# Designing a minibinder for an EfeO-type cupredoxin-like protein

A tryptophan near the end of a largely hydrophobic helix is the landmark of this binding site, which also spans neighbouring strands and loops. The target is an EfeO-type cupredoxin-like domain-containing protein from Gemmatimonadota, and the binder is a 94-residue miniprotein. Every structure and binding effect described here is computed rather than measured.

Target sequence: MTLKQVGTLSGLLLTVAAVVWYTWPRPDTLIRVQRGGTAVVTNMFGQDTPLPDTIFVGGRGPKRKIRVVNEDTMQHRLAMFTIPAGEQTEYTVPPGTFGGMCSAHPNNGQLTFVIR

Starting binder: GEEKKKEYLFFFTKKFFSQLIKANKLYQENLGKKSQSEIEDVYRESVLVATLIHSIFLIVLNLDLSPEEKDKIIKKLMELMEKNMEEAEKFYNQ

Co-folded model of the target and the binder:
Amino acid sequence: MTLKQVGTLSGLLLTVAAVVWYTWPRPDTLIRVQRGGTAVVTNMFGQDTPLPDTIFVGGRGPKRKIRVVNEDTMQHRLAMFTIPAGEQTEYTVPPGTFGGMCSAHPNNGQLTFVIR
Amino acid sequence: GEEKKKEYLFFFTKKFFSQLIKANKLYQENLGKKSQSEIEDVYRESVLVATLIHSIFLIVLNLDLSPEEKDKIIKKLMELMEKNMEEAEKFYNQ
Repeated sequence: MTLKQVGTLSGLLLTVAAVVWYTWPRPDTLIRVQRGGTAVVTNMFGQDTPLPDTIFVGGRGPKRKIRVVNEDTMQHRLAMFTIPAGEQTEYTVPPGTFGGMCSAHPNNGQLTFVIR
Repeated sequence: GEEKKKEYLFFFTKKFFSQLIKANKLYQENLGKKSQSEIEDVYRESVLVATLIHSIFLIVLNLDLSPEEKDKIIKKLMELMEKNMEEAEKFYNQ
């Protein structure tokens, strides 16, 4: 292959890779309840941060996708969601503010979703 | 010439990866300070646009154009790359 052919092919391959990566299906928010009952938000790089008392969910389209993965041996409640032990569920919710009790917060605290 | 192509390739590719690194740095610095889904959207769009600009650069570098035409287009592509990062910075500085 010539240098011109390598450069053009590289540009085309990068374009395809970028589009596939950008359009890959994924939730707007991923929440994991770890073994032991601690909830974390997992970002696109697999990094975990503690689940805050108020979580802001943005995204594109008329509805948002929230995935909750319960890795614990007990059922957990996260506001309006109840997730059985060892299960994961993806919820599709409209914009709005939704709150309730959270068993995966210290002292069974309050969790509020602000969805835009 | 071929030496000029290698200079453009090295410089532009270095800028491209620098912008990818900065996009990640801005994302990491804003964890917990802004909506995670919003900063992920900004990060993904910034990376997509930068990658598309770099891809266009690779194609243009190898087109059968005069050196003056290539220089003008490559300078415009660099300007667009810098503007892409400025848009991301505006979001994080709100």

The binder's second helix lies along the target helix, while its first helix and connecting loop meet the strands and loops. Each step mutates the template, the best binder so far. Mutations carry forward only when the variant scores above that template.

## Step 1

What does S46A do in the second helix?

Prediction: It is expected to be harmless. Neither serine nor alanine keeps steady contact with the target, so the lost hydroxyl probably has no interface role. The template stays.

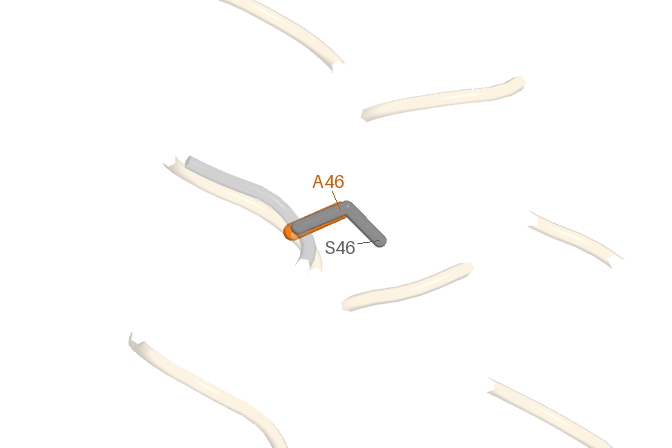
S46A has no target residue near enough to draw; close-ups show old side chains in gray, new ones in orange and target residues in blue. In every panel, a dashed line is a polar contact in that particular model; the text follows the consensus of the predictions, so the two can differ.

## Step 2

How does R44L fare?

Prediction: It is expected to hurt. Binder Arg44 lies against target Trp21, Tyr22, Arg26 and Met44 and hydrogen-bonds to the Tyr22 backbone. The leucine variant cannot be placed reliably. Arginine's reach and polar tip may outweigh the cost of sitting near the positive target Arg26.

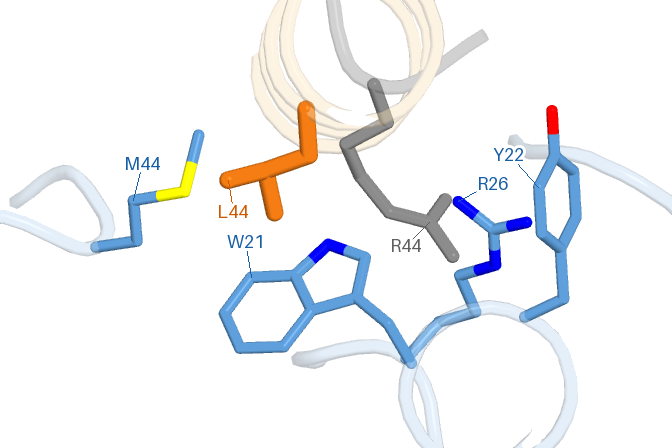
R44L with target Trp21, Tyr22, Arg26 and Met44.

## Step 3

What follows from S37A, near the start of the second helix?

Prediction: It scores level with the template and is not kept. Alanine loses serine's hydrogen bond to the backbone of target Gly58 but still touches target Asp28 and Gly58. Binder Ser35 picks up a bond to that backbone, which may compensate.

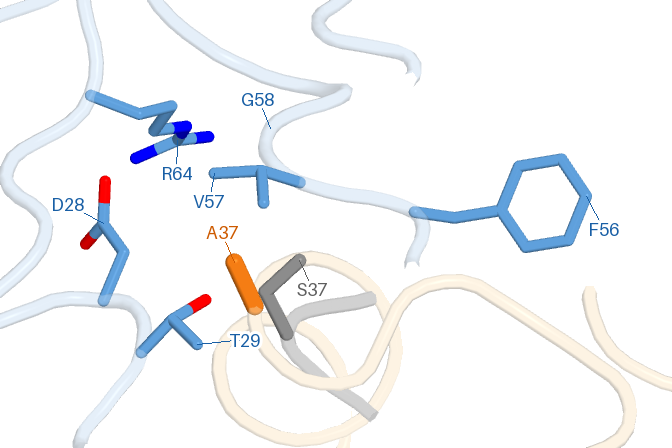
S37A with target Asp28, Val57 and Gly58.

## Step 4

What happens with two new tyrosines, Q28Y+E45Y?

Prediction: The pair is predicted to be severely damaging. Binder Gln28 normally hydrogen-bonds to target Gln47, while binder Glu45 touches target Tyr22 and forms a salt bridge with target Arg60. The variant has no dependable binding geometry, and neither mutation can be singled out.

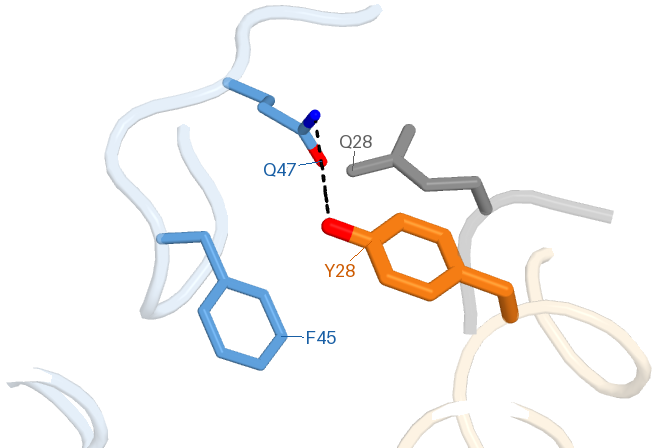
Q28Y with target Phe45 and Gln47.

## Step 5

How does L58H compare with the template?

Prediction: It is predicted to be tolerated, without gain. Binder Leu58 rests on target Gly11, whereas histidine only grazes target Gly7. The leucine contact seems to contribute little, and the template is unchanged.

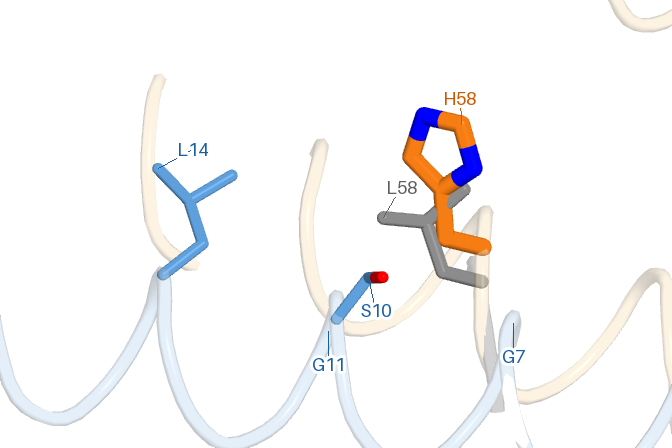
L58H with target Gly7, Ser10, Gly11 and Leu14.

## Step 6

What is the effect of T51R+L58Y?

Prediction: The variant is expected to be a weaker binder. Binder Thr51 sits against target Leu14 and Ala18, and binder Leu58 against target Gly11. Larger side chains may crowd the paired helices, but no trustworthy complex emerges to show this.

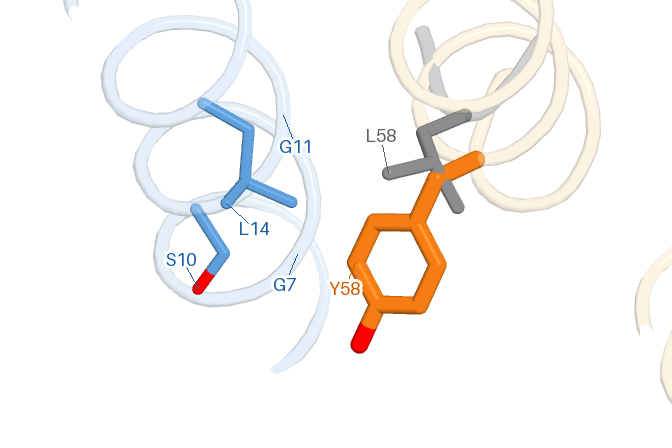
L58Y with target Gly7, Ser10, Gly11 and Leu14.

## Step 7

Where does L31Q+L48F land?

Prediction: It scores above the template and replaces it. Binder Phe48 keeps leucine's contacts with target Ala18 and Tyr22 and adds Val19, plausibly covering this hydrophobic patch more fully. Binder loop position 31 only brushes the target before and after. The contacts point toward the phenylalanine, though this step does not separate the mutations.

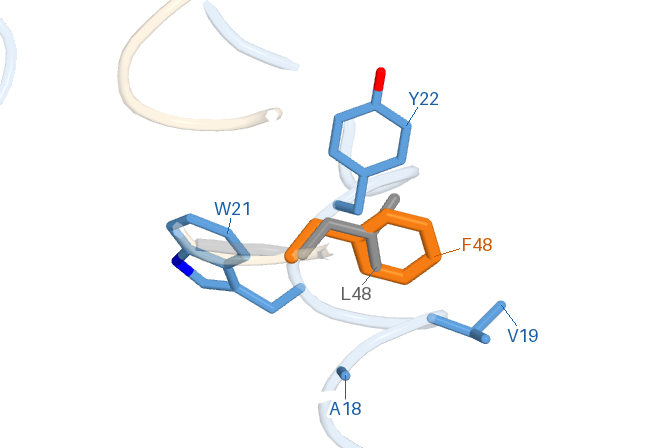
L48F with target Ala18, Val19, Trp21 and Tyr22.

## Step 8

What does introducing a charge with S55D do?

Prediction: It is predicted to be harmful. Binder Ser55 fits against target Gly11 and Leu14. Aspartate hydrogen-bonds to target Thr15, but both it and binder Ile59 lose touch with Gly11. The bonds probably cannot repay looser packing and a charge on a greasy surface.

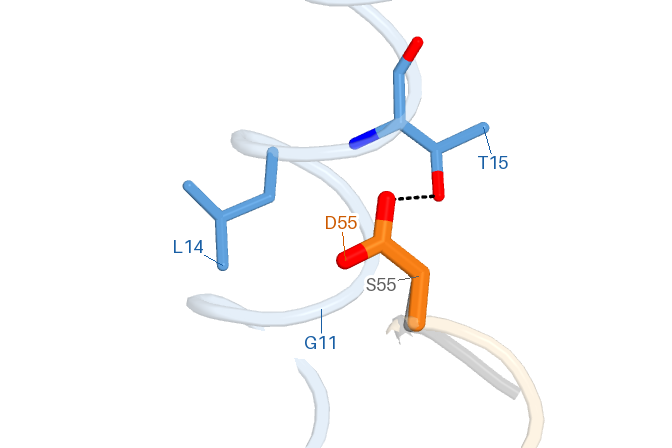
S55D with target Gly11, Leu14 and Thr15.

## Step 9

How does E45W change the picture?

Prediction: It is expected to help, and joins the template. Binder Glu45 gives up its salt bridge with target Arg60, and the tryptophan settles against target Tyr22. Burying aromatic surface may be worth more here than an ion pair that competes with water.

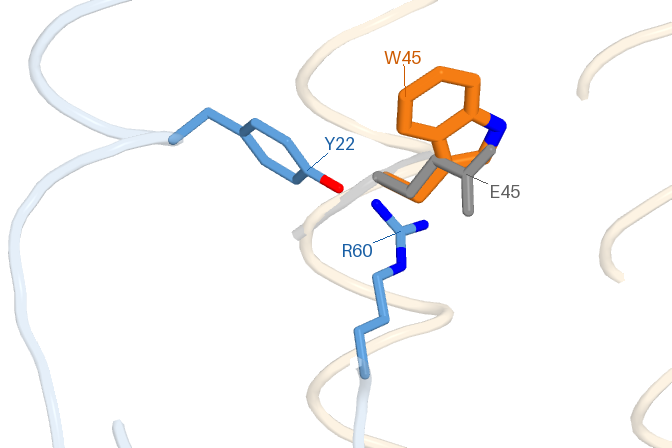
E45W with target Tyr22 and Arg60.

## Step 10

What comes of S37R+R44L?

Prediction: It scores far below the template. Binder Arg37 forms a salt bridge with target Asp28 but approaches the positive target Arg26 and Arg60. Binder Leu44 retains only target Trp21 and Met44. The binder shifts, pulling its Trp45 off target Tyr22 and its Val47 off target Trp21. R44L is already unfavorable in step 2, so the share due to S37R is uncertain.

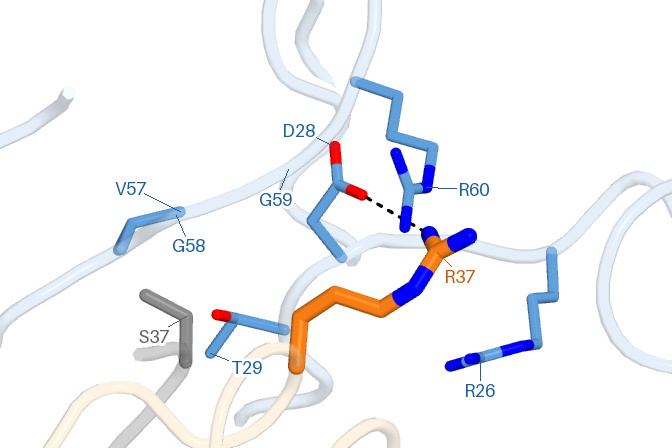
S37R with target Arg26, Asp28, Gly58 and Arg60.

## Step 11

What does S35I do in the binder's loop?

Prediction: It is expected to be neutral and is not adopted. Serine touches target Phe56, and isoleucine also reaches target Val57 and Arg116. Contacts lost by binder Ser37 and Glu40 may cancel that extra packing.

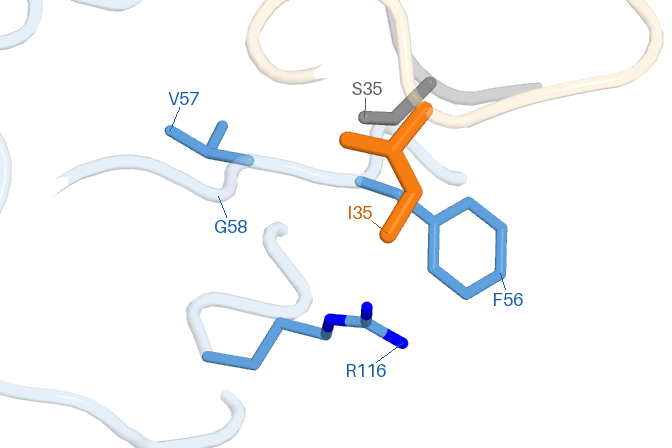
S35I with target Phe56, Val57, Gly58 and Arg116.

## Step 12

What if F48L restores the original leucine?

Prediction: The variant is expected to be a much weaker binder. Without the ring spanning target Ala18, Val19 and Tyr22, the binder finds no convincing placement. This isolates binder Phe48 as important in the present template, although the starting design does dock with leucine.

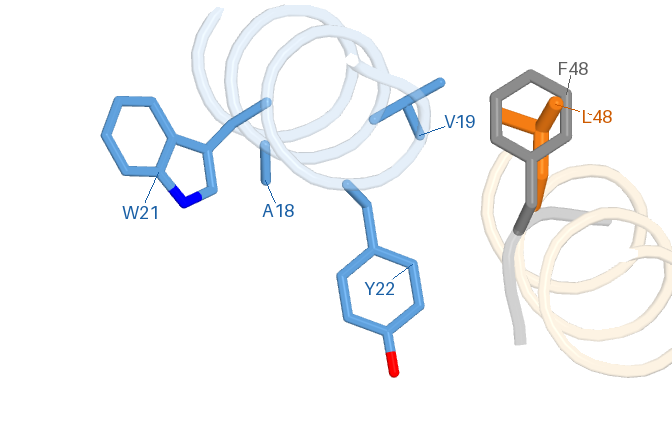
F48L with target Ala18, Val19, Trp21 and Tyr22.

## Step 13

How does Y27T+R44Y perform?

Prediction: It is expected to hurt greatly. Binder Tyr27 hydrogen-bonds to target Asn43 and leans on target Phe45, while binder Arg44 spans target Trp21, Tyr22, Arg26 and Met44. Threonine may be too short, or tyrosine too rigid, but the variant's position is too uncertain to tell.

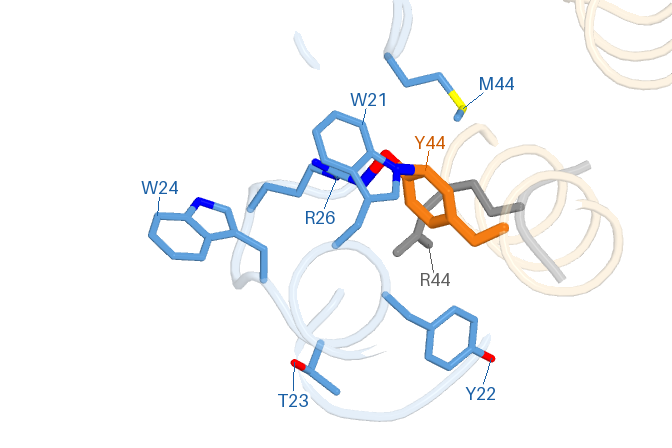
R44Y with target Trp21, Tyr22, Arg26 and Met44.

## Step 14

What does shortening an acidic side chain with E40D do?

Prediction: It is predicted to be advantageous and enters the template. Binder Glu40 forms a salt bridge with target Arg26, touches target Asn43 and Met44, and bonds to the Met44 backbone. Aspartate merely skims Asn43 and Met44. Binder Tyr27 gains contact with target Met44, but other interactions disappear, so the contacts do not explain the gain.

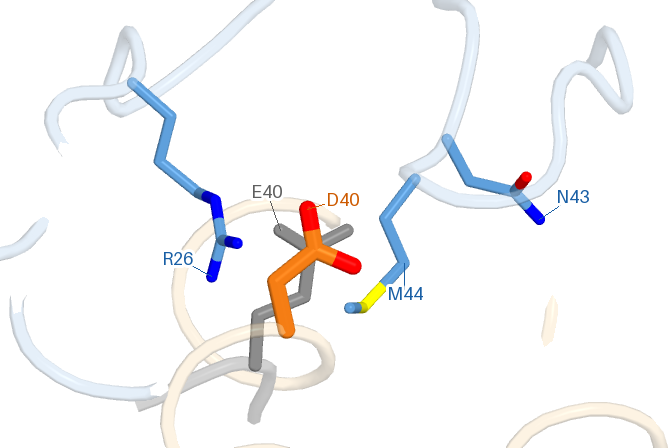
E40D with target Arg26, Asn43 and Met44.

## Step 15

How does the design respond to S35M?

Prediction: The mutation is predicted to be very harmful. Binder Ser35 here touches target Phe56 and hydrogen-bonds to its backbone, whereas methionine leaves the complex poorly defined. Since isoleucine is tolerated on an earlier template, bulk or hydroxyl loss alone is an incomplete explanation.

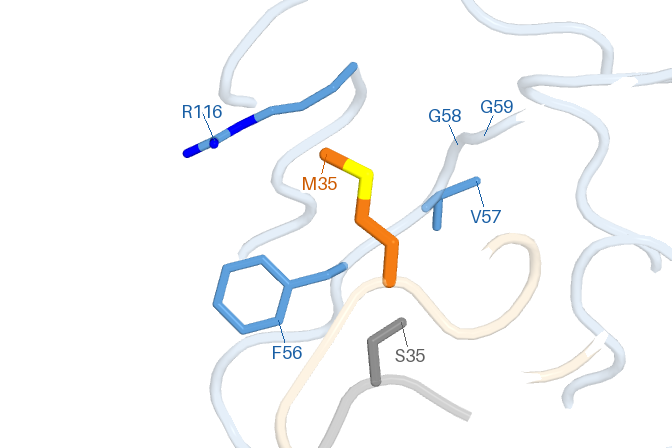
S35M with target Phe56, Val57, Gly58 and Arg116.

## Step 16

What results from T51Y+I59Q?

Prediction: The pair scores far below the template. Binder Tyr51 keeps threonine's contact with target Ala18 but loses Leu14. Binder Gln59 meets target Gly11 as isoleucine does, now with a polar amide. Either a poorer fit or added polarity could be responsible.

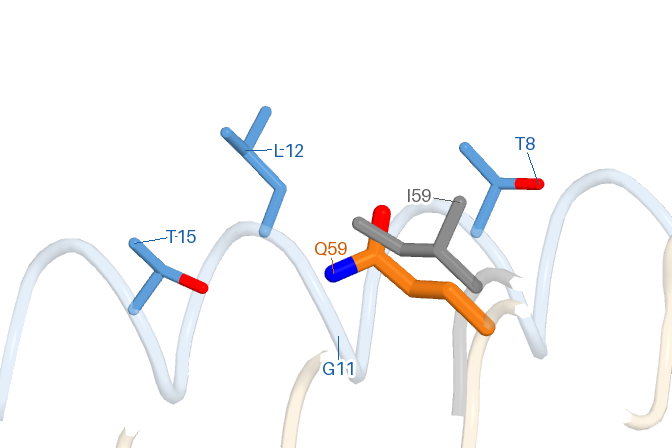
I59Q with target Thr8, Gly11, Leu12 and Thr15.

## Step 17

What do two added acids, N24D+R44E, do?

Prediction: They are predicted to be highly damaging. Binder Asn24 hardly reaches target Phe45, whereas binder Arg44 is extensively engaged around target Trp21. Glutamate could in principle attract target Arg26, yet no reliable complex forms. Lost arginine packing is a plausible cause, though it is not isolated.

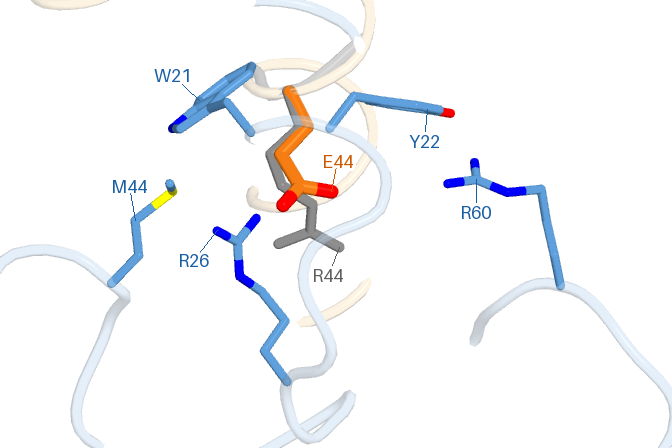
R44E, laid onto the earlier design's pose, with target Trp21, Tyr22, Arg26 and Met44.

## Step 18

What does removing a side chain with N62G do?

Prediction: It is predicted to be harmless, and the template stays. Binder Asn62 contacts target Lys4 and Gly7, while glycine scarcely reaches Lys4. This edge of the interface appears to matter little.

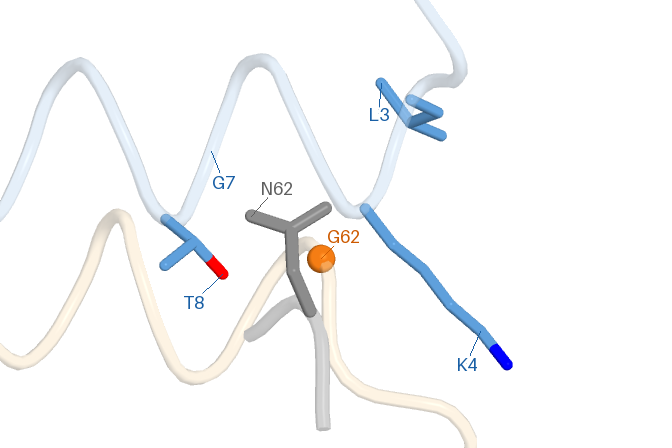
N62G with target Leu3, Lys4, Gly7 and Thr8.

## Step 19

How does Q31T+S55T turn out?

Prediction: It is expected to hurt badly. Binder position 31 loses its hydrogen bond to target Asn43, and position 55 loses its bond to target Thr15 and contact with Leu14. Binder Leu52, Leu58 and Ile59 also disengage. Threonine's extra methyl at 55 may wedge the helices apart, but either mutation could contribute.

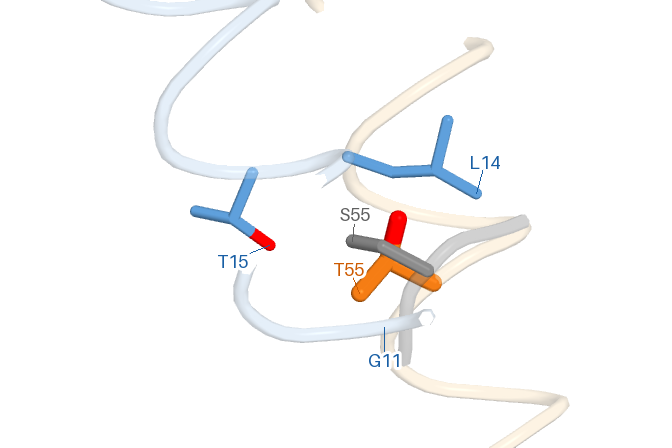
S55T with target Gly11, Leu14 and Thr15.

## The resulting design

The best design is the template from step 14, carrying L31Q+E40D+E45W+L48F. It scores far above the starting binder, and its interface is predicted with confidence.

Final binder: GEEKKKEYLFFFTKKFFSQLIKANKLYQENQGKKSQSEIDDVYRWSVFVATLIHSIFLIVLNLDLSPEEKDKIIKKLMELMEKNMEEAEKFYNQ

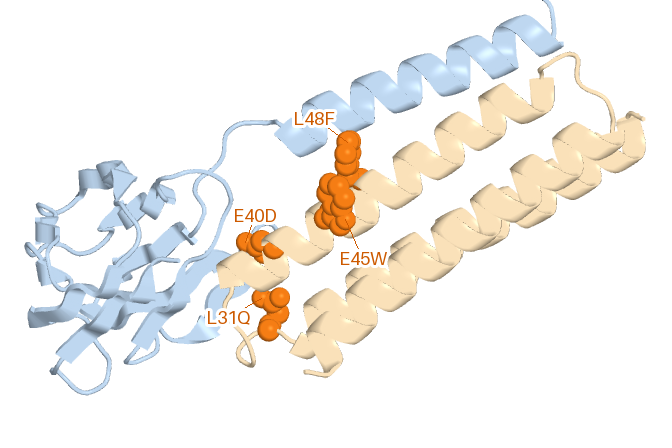
The final complex, with the target pale blue, the binder pale orange and the side chains of L31Q+E40D+E45W+L48F as orange spheres.

## What this target wants

The predictions favor aromatic side chains at the end of the target helix: binder Phe48 over target Ala18, Val19 and Tyr22, and binder Trp45 against the same tyrosine. They also favor binder Arg44 reaching across target Trp21, Tyr22 and Met44. Every variant that replaces it scores lower, despite the like charge nearby.

Along target Gly11 to Ala18, the compact binder residues Thr51 and Ser55 are preferred, with hydrophobic Ile59 alongside. Near target Asn43 to Gln47, the favored binder has aromatic Tyr27, hydrogen-bonding Gln28 and Gln31, and the short Asp40. Evidence for binder positions 27, 28, 31, 51 and 59 comes only from paired mutations.

Binder positions 37, 46, 58 and 62 each tolerate the single mutation tried. The predictions argue against aspartate at binder position 55, methionine at 35, a return to leucine at 48 and, less certainly, bulky residues at 51. Overall, they favor close packing along the target helix over extra salt bridges or hydrogen bonds.